The target is an acyl-CoA dehydrogenase N-terminal domain protein from Mycobacteriaceae.

Target sequence: MDRFELRRLDYSLTEDHTALQNAYRQFFKAHCPIETVRAAEPSGFDKNLWERLCAMGATTMAVPESWGGDGATLVDLTLVAEEIGRSLAPVPWIDHVCAARLLARLGAVEADVVSGKQLAALDVQVESGTGARLIPSGSIADQIVVRDRESVVQLTFATRPAKVDNIGRLPMAWVDPAAADTRTVLADGRMGRGITDARLTSGGC

Starting nanobody (numbered sequentially, like the target): QVQLVETGGGLVQPGGSLRLSCTASGFISGSSVKTWYRQAPGKQRELVAVIVGEESIPNYTDSVRGRFTISRDNTKNMVYLQMNSLKPEDTAVYYCNVRFSDSWGQGTQVTVSS

All structures and binding effects described here are computed rather than measured, and may be mistaken.

The E55I/F100N mutant ranks far worse than the starting design. Before the changes, E55 in the binder's CDR2 forms a salt bridge with target R52, and F100 in CDR3 lies against target M61, D70, A72 and D76. Isoleucine lacks the charge for the first interaction and asparagine the broad nonpolar face for the second, so either could be responsible. The mutant cannot be docked reliably, and the start remains the working design.

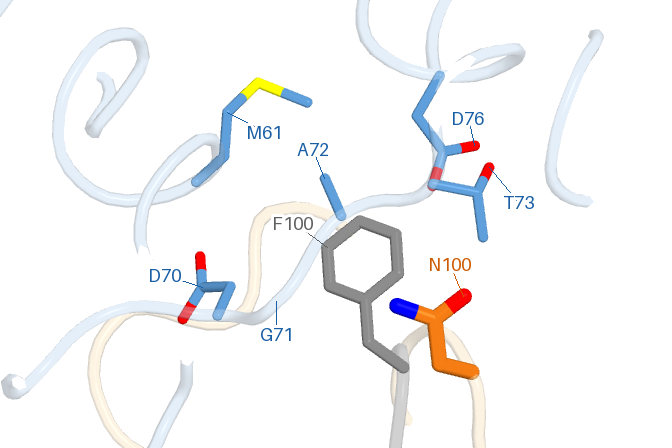
F100N beside target M61, D70, A72 and D76, with the old side chain in gray, the new one in orange and target residues in blue. Only one of the repeated predictions is pictured each time, with dashes for its possible hydrogen bonds; some don't hold up in repeat predictions, and the text doesn't count them.

G53S/S56G, in CDR2, underperforms in silico. Binder G53 originally grazes target M56, while binder S56 rests against it. The pair adds a side chain where there may be little room and removes one that makes contact, but with no trustworthy model of the complex, neither explanation can be checked.

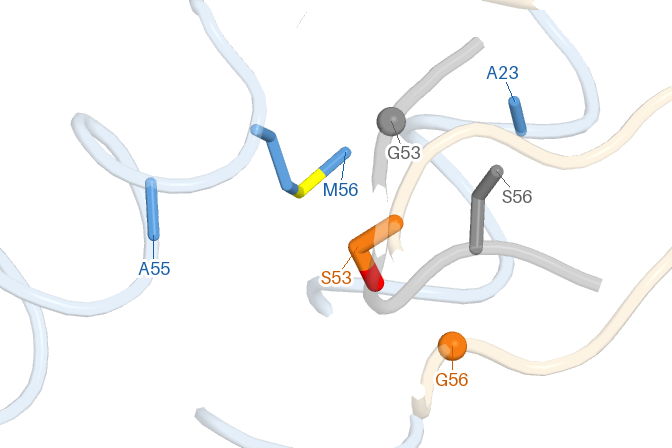
G53S and S56G with target A23, A55 and M56.

S29R/G53S is predicted to be strongly deleterious. S29, in CDR1, only brushes target T60, G68 and D70. An arginine might in principle pair with that aspartate, but the mutant's placement is too uncertain to tell. The recurrence of G53S casts suspicion on it without isolating its effect.

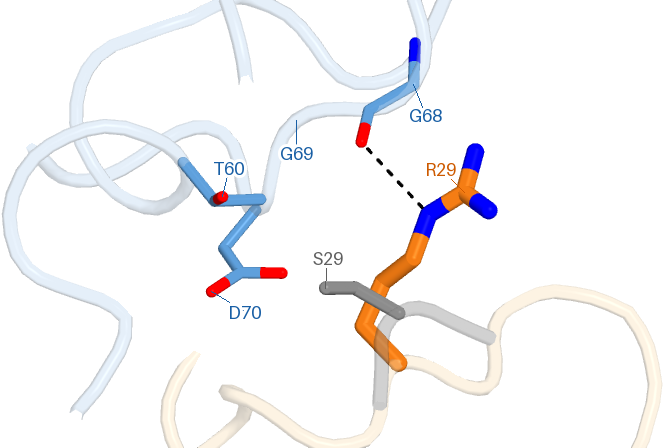
S29R near target T60, G68 and D70.

The S31A/F100L mutant ranks worse, and its position on the target is unresolved. Alanine removes the hydroxyl from CDR1 residue S31, which lightly touches target M56, G57 and D70. Leucine replaces the ring of F100 with a smaller, branched group that may cover the patch around target M61 and A72 less well.

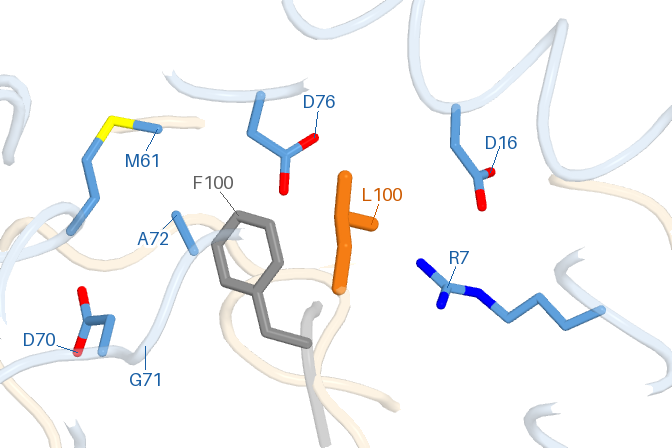
F100L with target M61, D70, A72 and D76.

S56V is predicted to be neutral and is not carried forward. The CDR2 valine keeps serine's contact with target M56 and also reaches target A23, a reasonable match of nonpolar groups. Elsewhere, binder R99 loses its salt bridge to target D16, which may offset any gain.

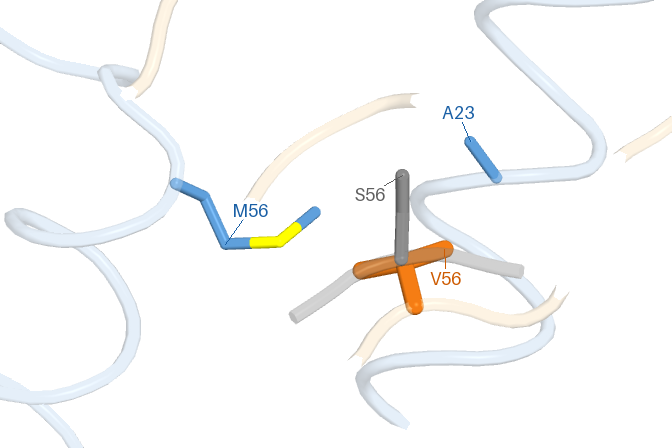
S56V beside target A23 and M56.

On its own, F100L underperforms the working design in silico. The packing against target M61, D70, A72 and D76 gives way to an uncertain binding mode. Since leucine is also hydrophobic, the site probably needs the size or flatness of the ring. This change could by itself account for the S31A/F100L result.

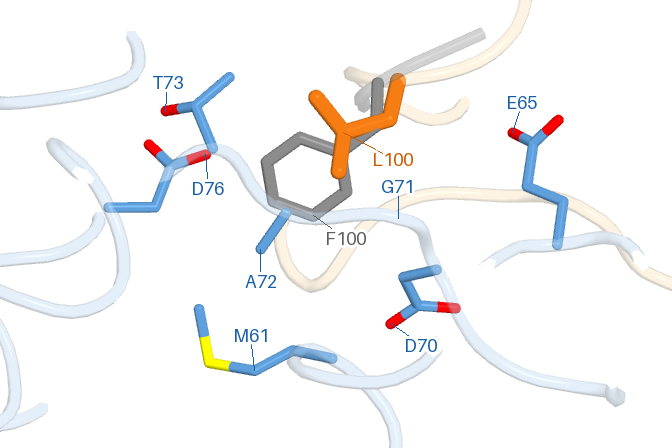
F100L among target M61, E65, D70, A72 and D76.

The single change G53E ranks far worse, with no dependable arrangement of the two chains. Glycine's slight contact with target M56 is unlikely to be worth much in itself. More plausibly, CDR2 needs the close approach or the backbone angles that glycine permits, and a long, charged side chain interferes.

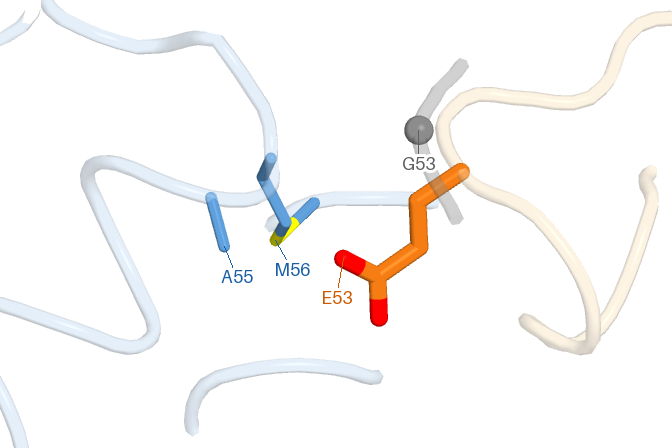
G53E next to target A55 and M56.

F27V/F100L is predicted to be deleterious. Binder F27, in CDR1, lies against target G68, a contact that the shorter valine might not reach. The complex is again poorly defined, however, and because F100L ranks worse alone, little can be learned about position 27.

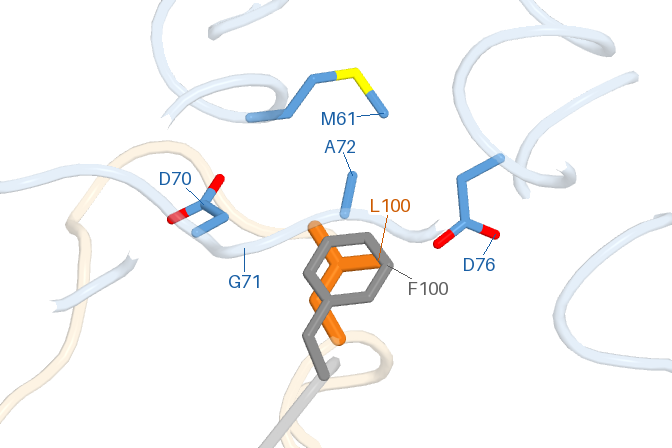
F100L facing target M61, D70, G71, A72 and D76.

S29N/F100V underperforms by a wide margin in silico and yields no credible docking. Asparagine alters a peripheral CDR1 contact near target T60, whereas valine offers even less surface than leucine to target M61 and A72. Loss of the ring is the likelier cause, although the changes are not separated.

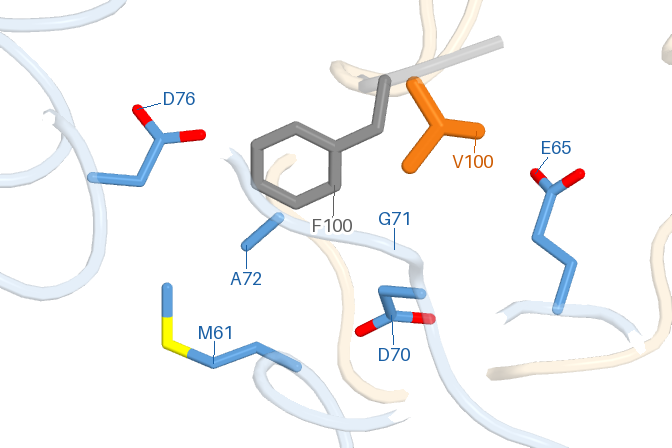
F100V with target M61, D70 and A72.

The S29T/V50T mutant ranks about level with the working design, which is retained. T29 still skims target T60 but no longer G68 or D70. In CDR2, T50 sits on target A19 as valine did, presumably because the two have nearly the same shape. The salt bridge from binder R99 to target D16 disappears, again at no evident net cost.

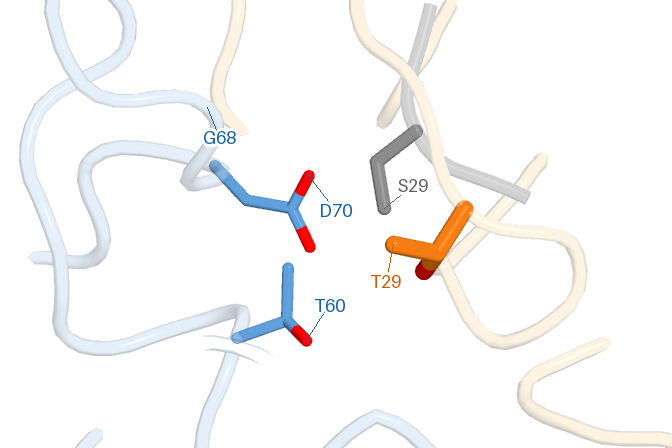
S29T near target T60, G68 and D70.

V52I/G53N ranks worse. Binder V52 packs against A23 on a target helix, and isoleucine adds bulk there just as asparagine fills the space left by the neighboring glycine. No reliable complex emerges, but crowding within CDR2 would be consistent with the earlier changes at position 53.

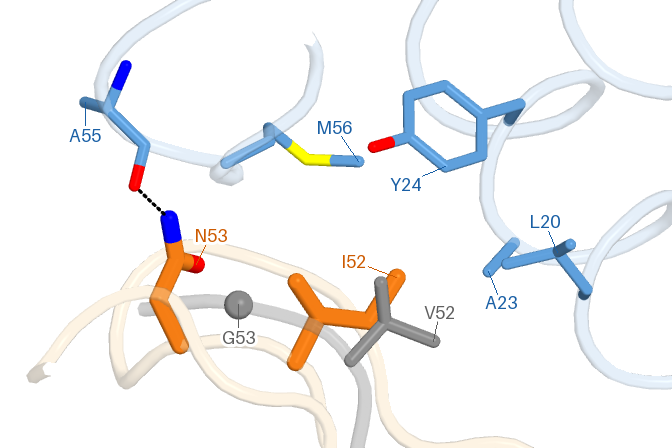
V52I and G53N with target L20, A23, Y24, A55 and M56.

For E54F/F100R, the predicted effect is deleterious. E54, in CDR2, has only a glancing contact with target A55 to lose. Arginine at position 100 might seem suited to target D70 and D76, but it sacrifices the ring that also covers M61 and A72. The mutant has no well-supported placement, and so gives no sign that charge can replace that packing.

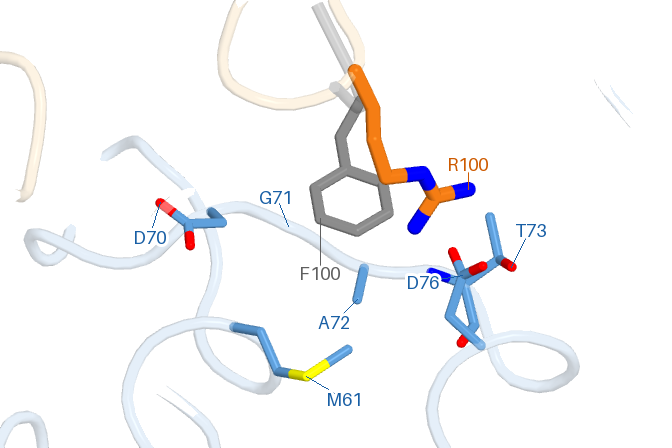
F100R laid onto the earlier design's pose, with target M61, D70, A72 and D76.

S31T outperforms the starting sequence in silico and becomes the working design. Where serine only brushed the target, threonine packs against its A55 and G57, at the end of a helix. The added methyl group probably fills a small gap and steadies the neighboring CDR2, since binder E54 gains a backbone-to-backbone hydrogen bond with target A55. Binder V52 and framework residue Y37 also gain packing on target M56 and D16, respectively. Binder V50 loses its contact with target A19, and binder R99 its salt bridge to target D16.

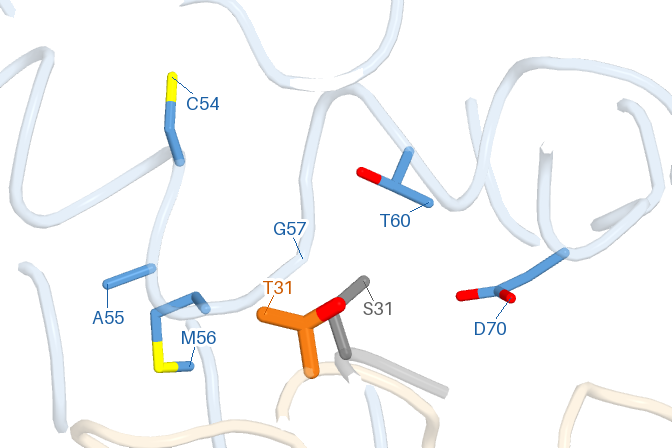
S31T with target A55, M56, G57 and D70.

G53Y/I57F ranks far worse than the S31T design. Both CDR2 rings find contacts, Y53 with target A23 and M56, and F57 with target Q26, which isoleucine had barely reached. Yet the binder shifts. Its V50 and V52 gain packing on target A19 and L20, but its framework loses the L47 backbone hydrogen bond to target E15 and the Y37 packing on target D16. The added bulk seems to be accommodated at the expense of the wider fit.

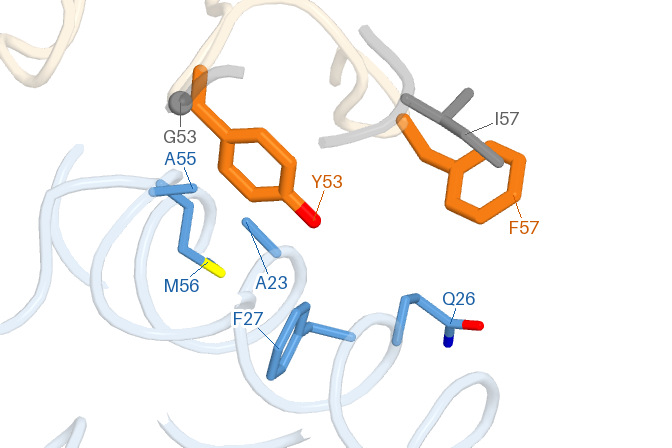
G53Y and I57F with target A23, Q26, F27, A55 and M56.

I28V/P58A is predicted to be strongly beneficial, and both changes enter the working design. Direct contacts explain little of this. CDR1 position 28 has no persistent contact before or after, and A58 in CDR2 comes only into light contact with target Q26. Elsewhere, binder E55 leaves target M56 to pack against and hydrogen-bond with target H31, binder S56 also leaves M56, and binder V50 returns to target A19. Removing proline's backbone constraint may let CDR2 settle differently, but a contribution from I28V cannot be excluded.

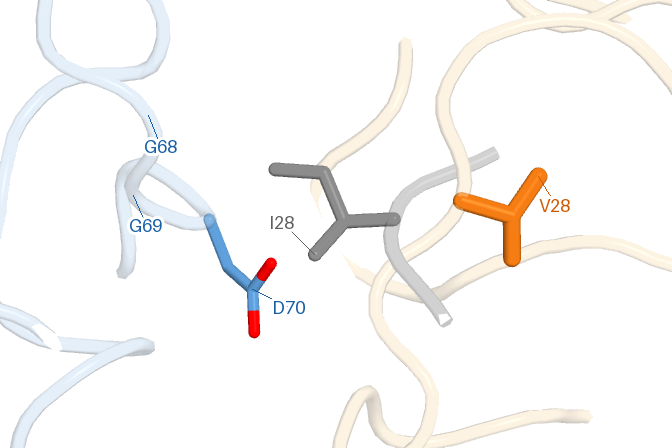
I28V with target G68, G69 and D70.

The I57K mutant ranks far worse. In the current working design, binder I57 nestles among target A23, Q26, F27 and M56, a largely nonpolar patch between helices. Lysine keeps only a faint contact with Q26, probably because its charge is costly to bury there. The binder moves, so that its S29 and S32 engage target A55 while its E54 loses both packing and backbone hydrogen bonding with that residue.

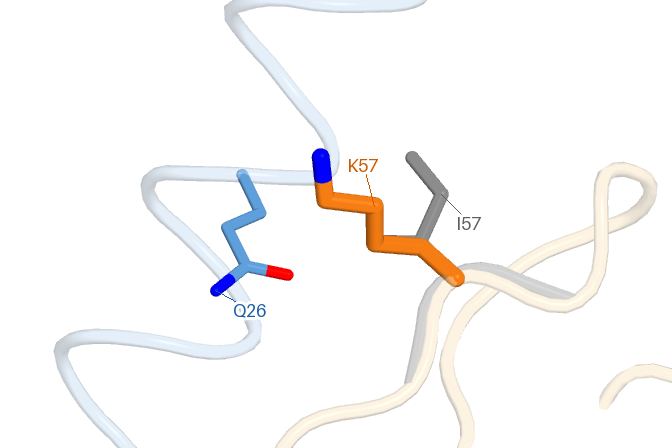
I57K beside target Q26, with the old binder laid onto the new pose.

N59Y/R99M outperforms the working design in silico and replaces it. In CDR2, tyrosine packs on target A19 and N22, which asparagine had merely skirted. In CDR3, methionine keeps arginine's packing on target D16 and L20, while giving up a hydrogen bond to the D16 backbone and a salt bridge to target D76. The backbone of binder A58 also gains a hydrogen bond to target Q26. The result suggests that nonpolar coverage of this helix matters more than the arginine's charge, though neither change can be credited alone.

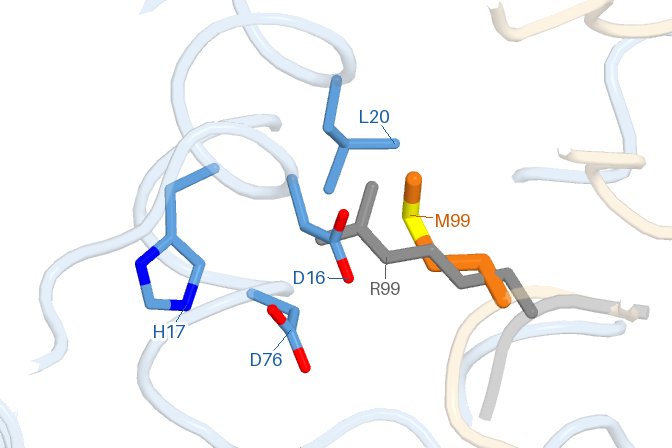
R99M with target D16, H17, L20 and D76.

S29P/E55H is predicted to be deleterious and is not kept. Proline turns a marginal CDR1 contact with target T60 into packing, but histidine only grazes target A55, forfeiting glutamate's salt bridge to target R52 and its hydrogen bond to target H31. Binder I57 and A58 also lose their contacts with target Q26, and binder M99 leaves target L20. Loss of the acidic anchor is a plausible cause, although proline may also distort CDR1.

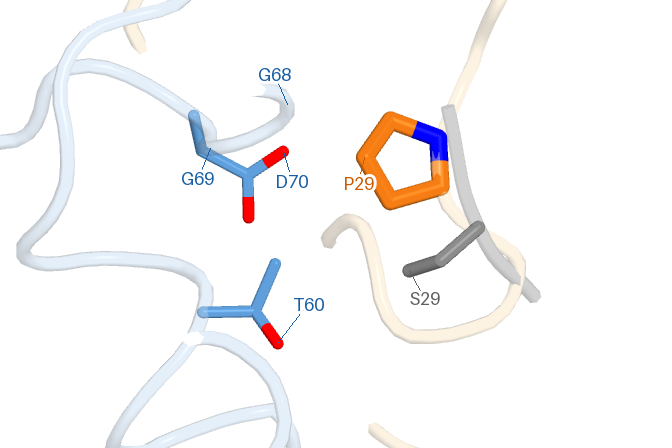
S29P near target T60, G68 and D70.

The best design overall carries I28V/S31T/P58A/N59Y/R99M. It ranks far better than the start, and its interface is predicted with confidence.

Final sequence: QVQLVETGGGLVQPGGSLRLSCTASGFVSGTSVKTWYRQAPGKQRELVAVIVGEESIAYYTDSVRGRFTISRDNTKNMVYLQMNSLKPEDTAVYYCNVMFSDSWGQGTQVTVSS

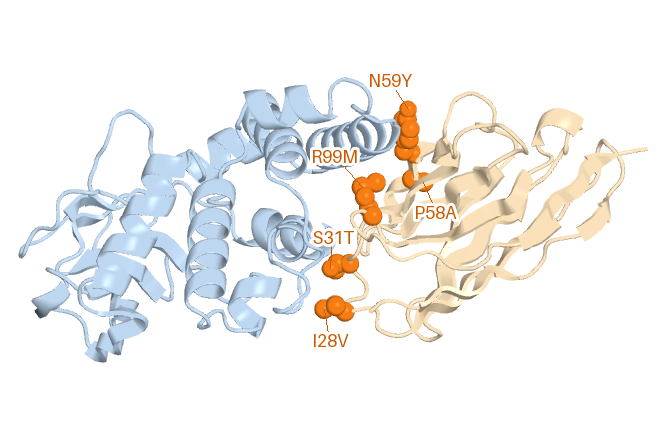
The final complex, with the target in pale blue, the binder in pale orange and side chains that differ from the start as orange spheres.

Against this target, the predictions favor close, mostly nonpolar packing along the helices and the adjacent loop. The binder is best served by phenylalanine at position 100, over target M61 and D70 to A72, and by isoleucine at 57, in the patch formed by target A23, Q26, F27 and M56. Threonine at binder position 31 suits target A55 and G57, and valine at 52 covers target A23 and M56. Binder Y59 and M99 are favored together along the helix spanning target D16 to N22, as is the pairing of V28 and A58, whose benefit may be indirect.

Polar contacts complete the modelled interface. Glutamate at binder position 55 meets target R52 and H31, binder S32 and Y37 hydrogen-bond to target D70 and D16, and the backbone of binder L47, E54 and A58 engages target E15, A55 and Q26, respectively. Binder positions 50 and 56 appear tolerant of the small substitutions T50 and V56.

The predictions most clearly disfavor replacing binder G53 or F100, since every mutant that does so ranks worse, and placing lysine at position 57. More tentatively, they argue against removing the acid at position 55, and against adding bulk that gains local contacts but displaces the rest of the binder.